A nanobody against the response regulator SirA

The nanobody in this study covered a mostly helical patch of the response regulator SirA, from an unclassified Bermanella. Along that surface, an arginine and acidic aspartates lay among nonpolar side chains, so a binder had both charge and shape to accommodate. All the structures and binding outcomes described here came from computation, and none was measured.

The target sequence was: MVSQSFDIQLNVINLRCPMPLLKTKQALSSMTAGQVIKVLCTDAGSWRDIPAFIDLTSHTLLSSEQRDEQYVFLIKKGD

The starting nanobody was: QVQLVESGGGLVQAGGSLRLSCAASGYTSSIEWMGWFRQAPGKEREGVAAMNIGSGITLYADSVKGRFTISRDKGKNTVYLQMDSLKPEDTATYYCAAITLDYPSPRFHHWGQGTQVTVSS

The predicted pose of the binder on its target:
Amino acid sequence: MVSQSFDIQLNVINLRCPMPLLKTKQALSSMTAGQVIKVLCTDAGSWRDIPAFIDLTSHTLLSSEQRDEQYVFLIKKGD
Amino acid sequence: QVQLVESGGGLVQAGGSLRLSCAASGYTSSIEWMGWFRQAPGKEREGVAAMNIGSGITLYADSVKGRFTISRDKGKNTVYLQMDSLKPEDTATYYCAAITLDYPSPRFHHWGQGTQVTVSS
């Protein structure tokens, strides 16, 4: 299995809605276009909140995975 | 199954306003997000605004922030898009979409038929 590369890891484990969404938005705003962030969260609401946010942006959701009790997103900063 | 029906599109002069409605029917208790997307000829579909039905959190694309407002009626499965200060570049087919809890993908996956908005200069 080839591990996907990322530039920034955001750990929002054990934070509840809306904090994983807000921190993801904040982290993306400080990134340079083309950079990739890996987001780790446990909040069940974030499974759908984060993709909903990305769909309203030029950012790209590269992957979304549920592993055990964690949700993992890879997001590429758009222009 | 969830079904989405848009209404309220039309022709409007630049600077004008329109209000779009999206009525949801069927298995609506599963809806977590409702939102508006648009697609102009020759362009990719883009997100415009969305609302989490439970929490009330609203999200807006930068291009419409301050001009468009998403809202809903309490006790109804209807969301609205109030579009003010319309520009010719807002011309597009506007689609209602939903994310439901019972669908395995966490992306918008239920779509309406679309309603045309045309903004003349």
């Amino acid at each position: 299995m080839v591990s996907q590369s990322f530039d920034i890891q955001l750990n929002v484990i054990n934070l509840r809605c809306p904090m994983p969404l807000l921190k993801t938005k904040q982290a993306l705003s400080s990134m340079t276009a083309g950079q990739v962030i890996k987001v780790l969260c446990t909040d069940a609401g974030s499974w759908r909140d984060i993709p909903a946010f990305i769909d309203l942006t030029s950012h790209t959701l590269l992957s979304s995975e549920q592993r055990d009790e964690q949700y993992v997103f890879l997001i590429k900063k758009g222009d | 199954q969830v079904q989405l029906v848009e209404s309220g599109g039309g022709l409007v002069q630049a600077g004008g306003s329109l209000r779009l409605s999206c009525a949801a029917s069927g298995y609506t208790s599963s809806i977590e997000w409702m939102g508006w997307f648009r697609q102009a000829p020759g362009k990719e579909r883009e997100g415009v605004a969305a609302m989490n039905i439970g929490s009330g959190i609203t999200l807006y694309a930068d291009s419409v922030k301050g001009r468009f407002t998403i809202s809903r009626d309490k006790g109804k499965n209807t969301v609205y898009l109030q579009m003010d200060s319309l520009k010719p570049e807002d011309t597009a087919t506007y689609y209602c979409a939903a994310i439901t809890l019972d669908y395995p993908s966490p992306r918008f996956h239920h779509w309406g038929q679309g309603t045309q908005v045309t903004v003349s200069s």

Residues are numbered sequentially along each chain, without an antibody numbering scheme. At the start, the nanobody's first binding loop, CDR1, lay against target Arg48, Asp49 and Ala52. CDR2 reached target Asp49, Phe53 and Leu56, while CDR3 stretched from target Trp47 and Arg48 across to Asp55 and Leu61. Each variant was made from the best design so far, the current lead, and compared with it. All changes were in the binder.

The first variant changed Arg107 to Ser in CDR3. The arginine had formed a salt bridge with target Asp55 and rested against target Leu61. The modelled interface deteriorated, and the starting design remained the current lead. Serine only grazed target Pro51 and Asp55, although binder Phe108 gained a backbone hydrogen bond to that aspartate. A short, neutral side chain probably could replace neither the reach nor the charge of arginine.

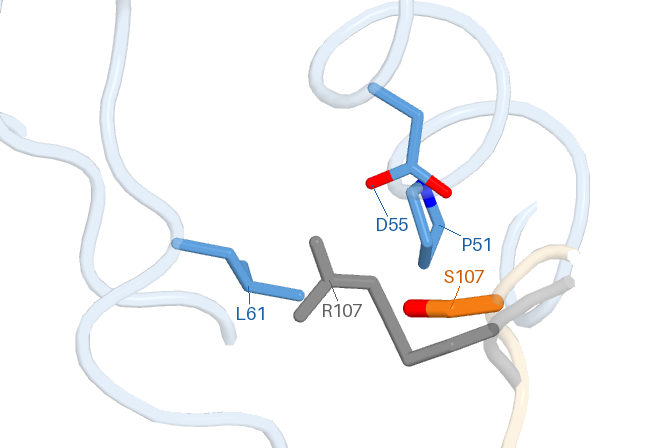
Arg107 to Ser is shown with the old side chain in gray, the new one in orange, and target Pro51, Asp55 and Leu61 in blue. These views use one predicted model apiece and draw its polar contacts as dashes; the description keeps to bonds found in a majority of the models.

Next came Trp33 to Lys in CDR1, Ala50 to Gln in CDR2 and Ile99 to Gly in CDR3. The tryptophan had covered target Arg48, Asp49 and Ala52 and hydrogen-bonded to the aspartate. The alanine had brushed target Leu56, and the isoleucine had leaned on target Arg48 and Ala52. Together these changes made the modelled interface deteriorate sharply, and they were dropped. No reliable binding position emerged. Losing so much nonpolar surface may have been responsible, but no single change could be blamed.

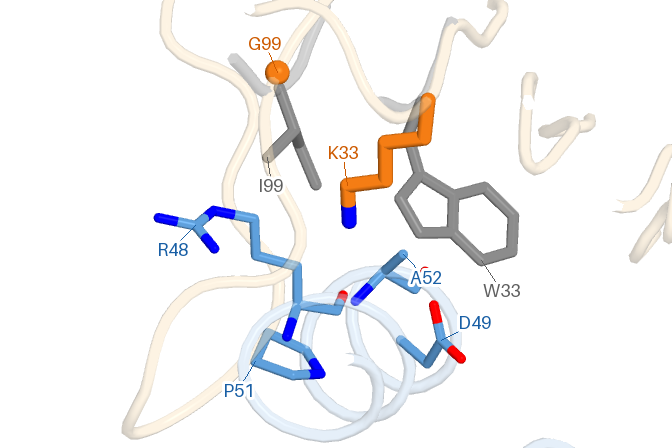
Trp33 to Lys and Ile99 to Gly are overlaid on the earlier pose, beside target Arg48, Asp49, Pro51 and Ala52.

In CDR2, the change of Asn52 to Arg replaced a residue that had hydrogen-bonded to target Asp49. The modelled interface improved, and this variant became the current lead. The arginine lay against the same aspartate and formed a salt bridge with it, suggesting that this acidic spot preferred a positive partner to a neutral one.

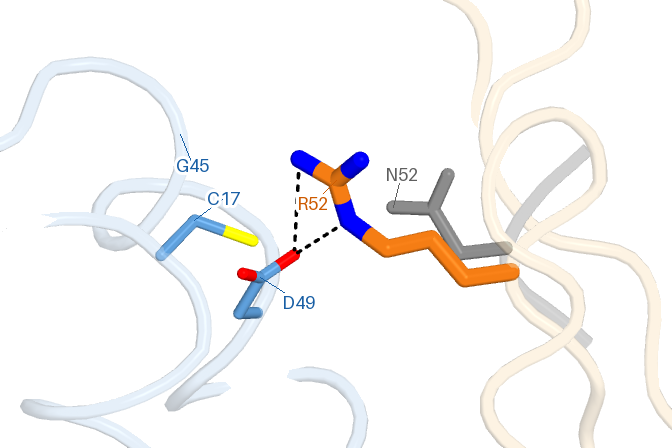
Asn52 to Arg appears with target Cys17, Gly45 and Asp49.

A CDR3 variant combined Ile99 to Val, Arg107 to Val and Phe108 to Leu. On the target, the isoleucine had touched Arg48 and Ala52, the arginine Asp55 and Leu61, and the phenylalanine Ala52 and Asp55. The modelled interface deteriorated greatly, so the current lead stood. The nanobody could not be placed with confidence. Every replacement was smaller and one removed a charge, so lost packing and a lost salt bridge were both plausible causes.

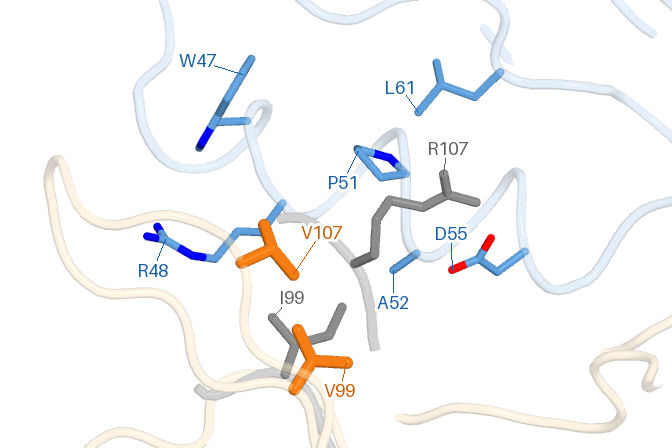
Ile99 to Val and Arg107 to Val are superimposed on the earlier pose, with target Trp47, Arg48, Pro51, Ala52, Asp55 and Leu61.

The same loop then received Thr100 to Trp, Leu101 to Trp and Phe108 to Tyr. The threonine had skimmed target Arg48, the leucine had held it through packing and a backbone hydrogen bond, and the phenylalanine had met target Ala52 and Asp55. A large deterioration of the modelled interface ruled this variant out. Its position on the target was uncertain, perhaps because the loop could not accommodate so much added bulk.

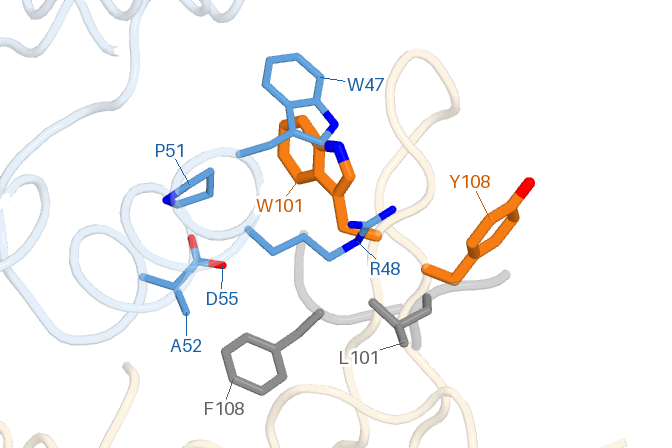
Leu101 to Trp and Phe108 to Tyr are laid over the earlier pose, near target Trp47, Arg48, Pro51, Ala52 and Asp55.

Back in CDR1, Trp33 to Phe altered a residue that now touched target Asp49 and Ala52 and hydrogen-bonded to the aspartate. The modelled interface deteriorated severely, and the current lead kept its tryptophan. Phenylalanine contacted target Arg48, Asp49 and Ala52, but its ring had no hydrogen-bond donor. Binder Arg52 also stopped packing against target Asp49, and binder Ile99 against target Ala52. In these surroundings, the missing hydrogen bond may have been costly.

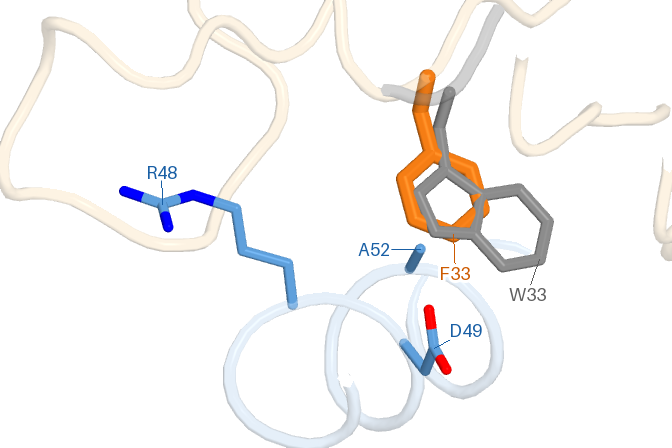
Trp33 to Phe is drawn against target Arg48, Asp49 and Ala52.

One position earlier, the change was Glu32 to Tyr. The glutamate had rested on target Arg48, with its negative charge close to that of target Asp49. The modelled interface was essentially unchanged, and the current lead stayed. Tyrosine lay against both residues and hydrogen-bonded to target Asp49 and the backbone of target Gly45. Binder Arg52 also reached target Cys17, and binder Thr100 gained a backbone hydrogen bond to target Arg48. The contacts did not explain why these additions brought no benefit.

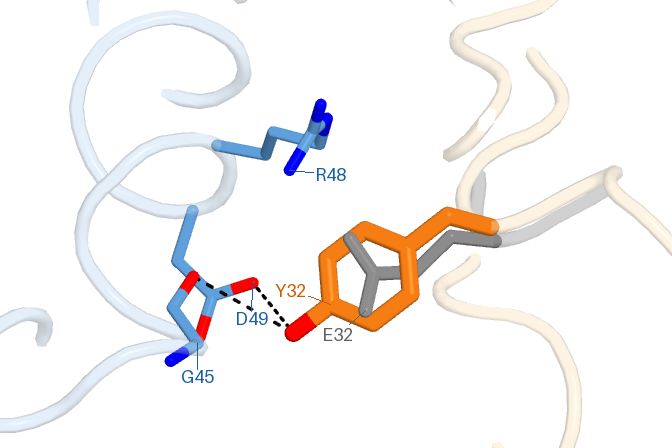
Glu32 to Tyr is seen beside target Gly45, Arg48 and Asp49.

Another CDR3 variant joined Leu101 to Tyr, Arg107 to Trp and Phe108 to Trp. On the target, the leucine had engaged Arg48, the arginine Asp55 and Leu61, and the phenylalanine Ala52 and Asp55. Here the modelled interface deteriorated markedly, and the changes were discarded. The prediction gave no dependable arrangement of the two proteins. Crowding by larger rings and removal of the salt bridge could each have contributed.

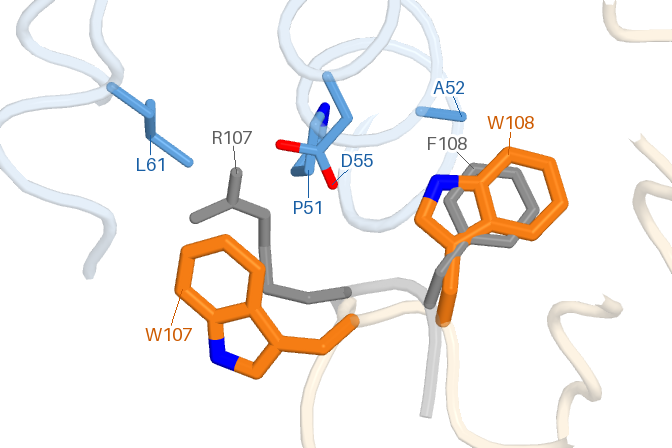
Phe108 to Trp and Arg107 to Trp appear with target Pro51, Ala52, Asp55 and Leu61.

Then came Leu59 to Phe in CDR2, where the leucine had nestled against target Phe53 and Leu56. The modelled interface deteriorated steeply, leaving the current lead in place. The ring kept those neighbors and also reached target Leu21 and Lys25. These contacts offered no clear explanation, though the larger side chain may have sat awkwardly in this particular design.

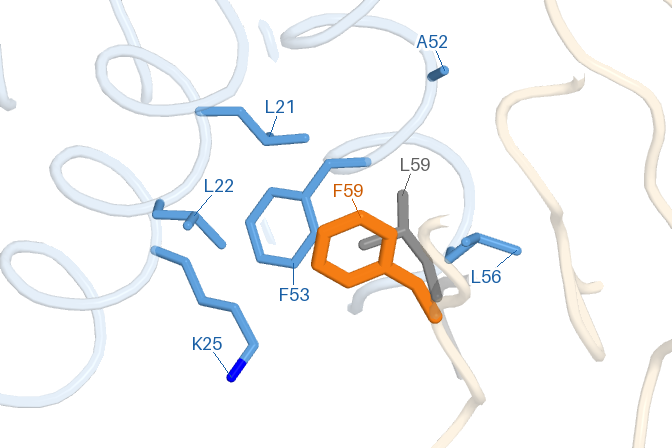
Leu59 to Phe is shown among target Leu21, Leu22, Lys25, Ala52, Phe53 and Leu56.

The following variant carried Ile57 to Thr and Leu59 to Gly in CDR2, with Arg107 to Phe in CDR3. On the target, the isoleucine had just reached Pro18, the leucine had covered Phe53 and Leu56, and the arginine had engaged Asp55 and Leu61. The modelled interface deteriorated by a wide margin, and nothing was carried forward. No trustworthy pose was found, possibly because nonpolar packing and a salt bridge had been removed together.

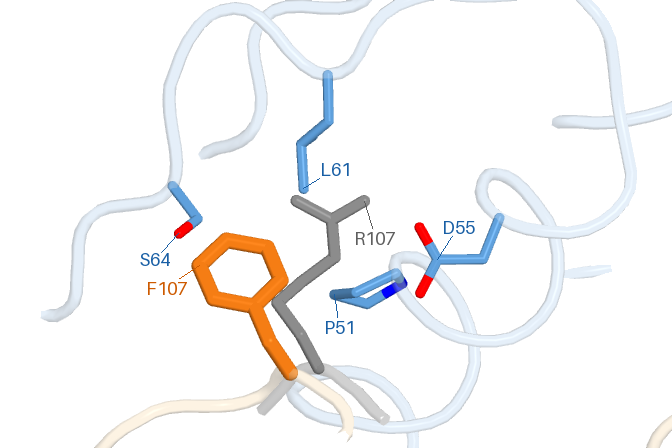
Arg107 to Phe is pictured with target Pro51, Asp55, Leu61 and Ser64.

Phe108 to Tyr was then made alone, at the CDR3 ring that touched target Ala52 and Asp55. The modelled interface held about level, and the current lead was retained. Tyrosine preserved those contacts, while binder Trp33 reached target Leu21 and binder Thr100 gained a backbone hydrogen bond to target Arg48. The hydroxyl seemed tolerated, so this change alone was unlikely to explain the earlier result with tryptophans at binder positions 100 and 101.

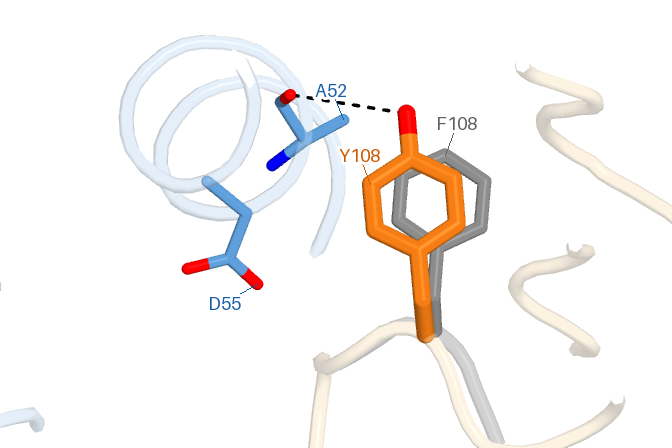
Phe108 to Tyr sits beside target Ala52 and Asp55.

With Leu59 to Arg, the CDR2 contact with target Phe53 and Leu56 was varied again. The modelled interface deteriorated, and the leucine stayed. Arginine still touched target Leu56 but lost Phe53. Binder Lys65 was no longer near the like charge of target Lys25, but that relief apparently did not offset placing a charged group on a nonpolar patch.

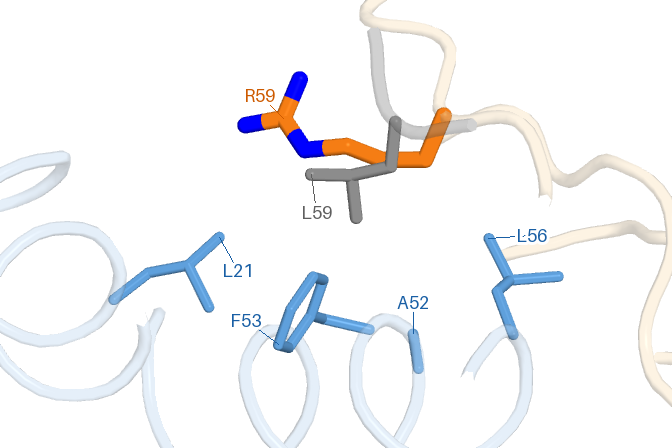
Leu59 to Arg is drawn with target Leu21, Ala52, Phe53 and Leu56.

The next combination was Glu32 to Tyr in CDR1, with Pro106 to Tyr and Phe108 to Trp in CDR3. On the target, the glutamate had touched Arg48, the proline Trp47, Arg48 and Pro51, and the phenylalanine Ala52 and Asp55. The result was a deterioration of the modelled interface, and the variant was set aside. Binder Tyr32 touched target Arg48 and hydrogen-bonded to Asp49, while binder Trp108 touched target Asp55 and hydrogen-bonded to the backbone of Ala52. Binder Tyr106, however, kept only target Arg48. Framework Phe37 shifted from target Asp55 to Leu56, and binder Trp33 and Ile99 lost some packing. Losing the compact proline may have unsettled the fit, although that change was never isolated.

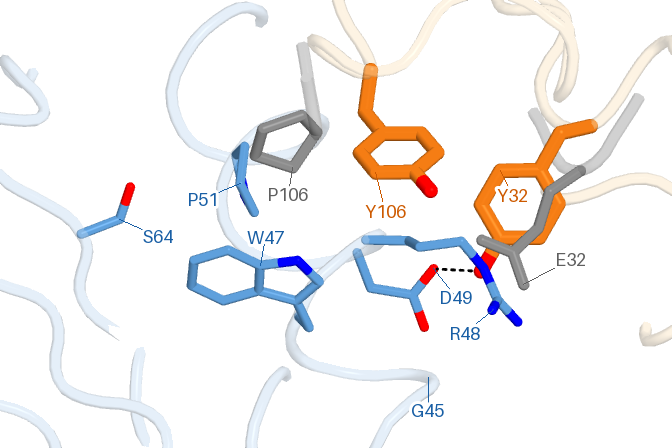
Pro106 to Tyr and Glu32 to Tyr appear with target Gly45, Trp47, Arg48, Asp49, Pro51 and Ser64.

Another combination brought together Glu32 to Tyr and Trp33 to Phe in CDR1, and Leu59 to Phe in CDR2. On the target, the glutamate had lain against Arg48 near Asp49, the tryptophan had hydrogen-bonded to Asp49 and touched Ala52, and the leucine had met Phe53 and Leu56. The modelled interface improved, and all three changes joined Arg52 in the current lead. Binder Tyr32 rested on target Arg48 and hydrogen-bonded to Asp49. Binder Phe33 covered target Asp49 and Ala52, and binder Phe59 spread over target Leu21, Ala52, Phe53 and Leu56. Binder Lys65 also no longer sat near target Lys25.

Singly, one of these changes had been neutral and the others very damaging, so their effects depended on one another. Perhaps the tyrosine supplied the hydrogen bond that left with the tryptophan, while Phe59 settled toward target Ala52 and away from Lys25.

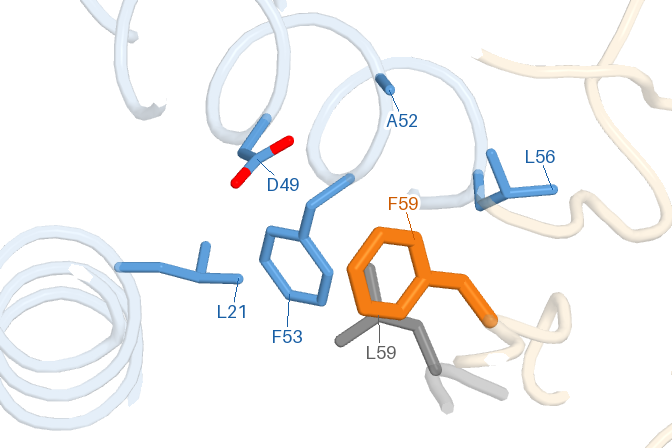
Leu59 to Phe is shown with target Leu21, Asp49, Ala52, Phe53 and Leu56.

Ile53 to Thr changed a CDR2 residue that had no consistent contact with the target. The modelled interface stayed much the same, and the change was not kept. Threonine made no lasting contact either, which probably explained the indifference.

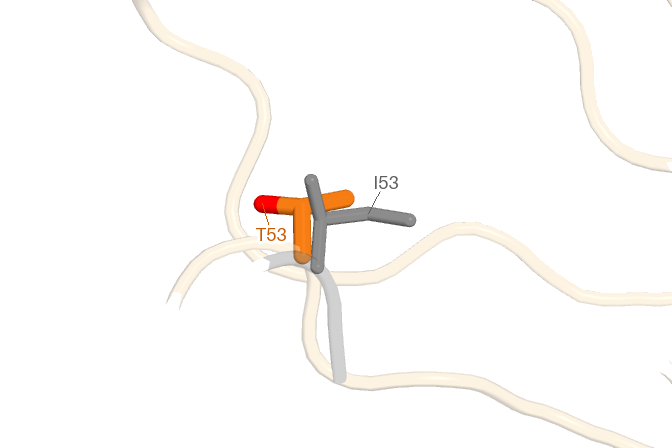
Ile53 to Thr is shown with no target residue near enough to draw.

Ser55 to Asp, also in CDR2, likewise replaced a residue without a stable partner on the target. The modelled interface improved, making this the current lead. The binder's new aspartate had no steady partner either, so direct contacts did not account for the gain. An effect on loop shape or longer-range electrostatics was possible.

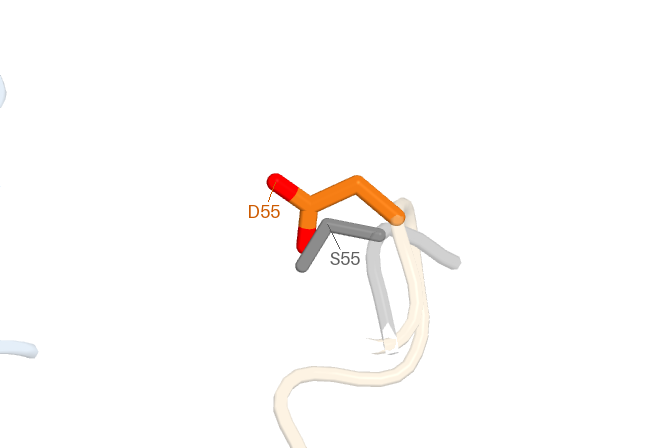
Ser55 to Asp appears without any target residue in drawing range.

That variant was the best overall, carrying Glu32 to Tyr, Trp33 to Phe, Asn52 to Arg, Ser55 to Asp and Leu59 to Phe. Its modelled interface had improved greatly over the start and was predicted with moderate confidence.

The final sequence was: QVQLVESGGGLVQAGGSLRLSCAASGYTSSIYFMGWFRQAPGKEREGVAAMRIGDGITFYADSVKGRFTISRDKGKNTVYLQMDSLKPEDTATYYCAAITLDYPSPRFHHWGQGTQVTVSS

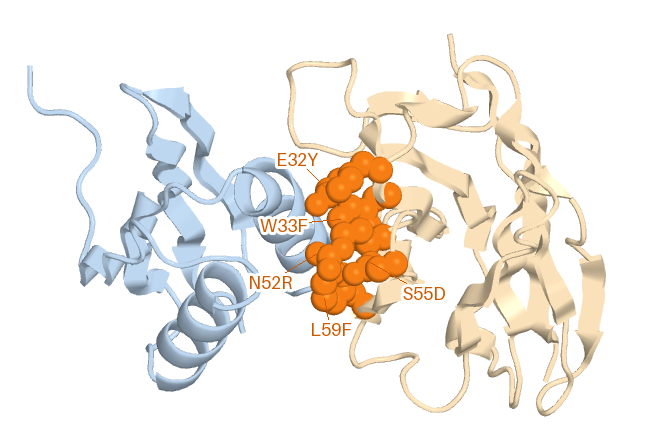
The whole final complex is shown with the target in pale blue, the binder in pale orange, and side chains that differ from the start as orange spheres.

Taken together, the predictions favored a binder that met the target's aspartates with arginines: binder Arg52 for target Asp49, and binder Arg107 for target Asp55. They favored keeping binder Ile99, Leu101 and Pro106 around target Arg48, although these were only ever changed in combination, and they accepted either Phe or Tyr at binder position 108, over target Ala52. The patch around target Leu56 suited a nonpolar side chain at binder position 59. Binder Tyr32, Phe33 and Phe59 were favored as a set, which preserved a hydrogen bond from CDR1 to target Asp49, and aspartate at binder position 55 helped for reasons that remained unclear. The predictions argued against removing binder Arg107, putting arginine at position 59, shrinking or enlarging several CDR3 side chains at once, and introducing Phe33 or Phe59 alone.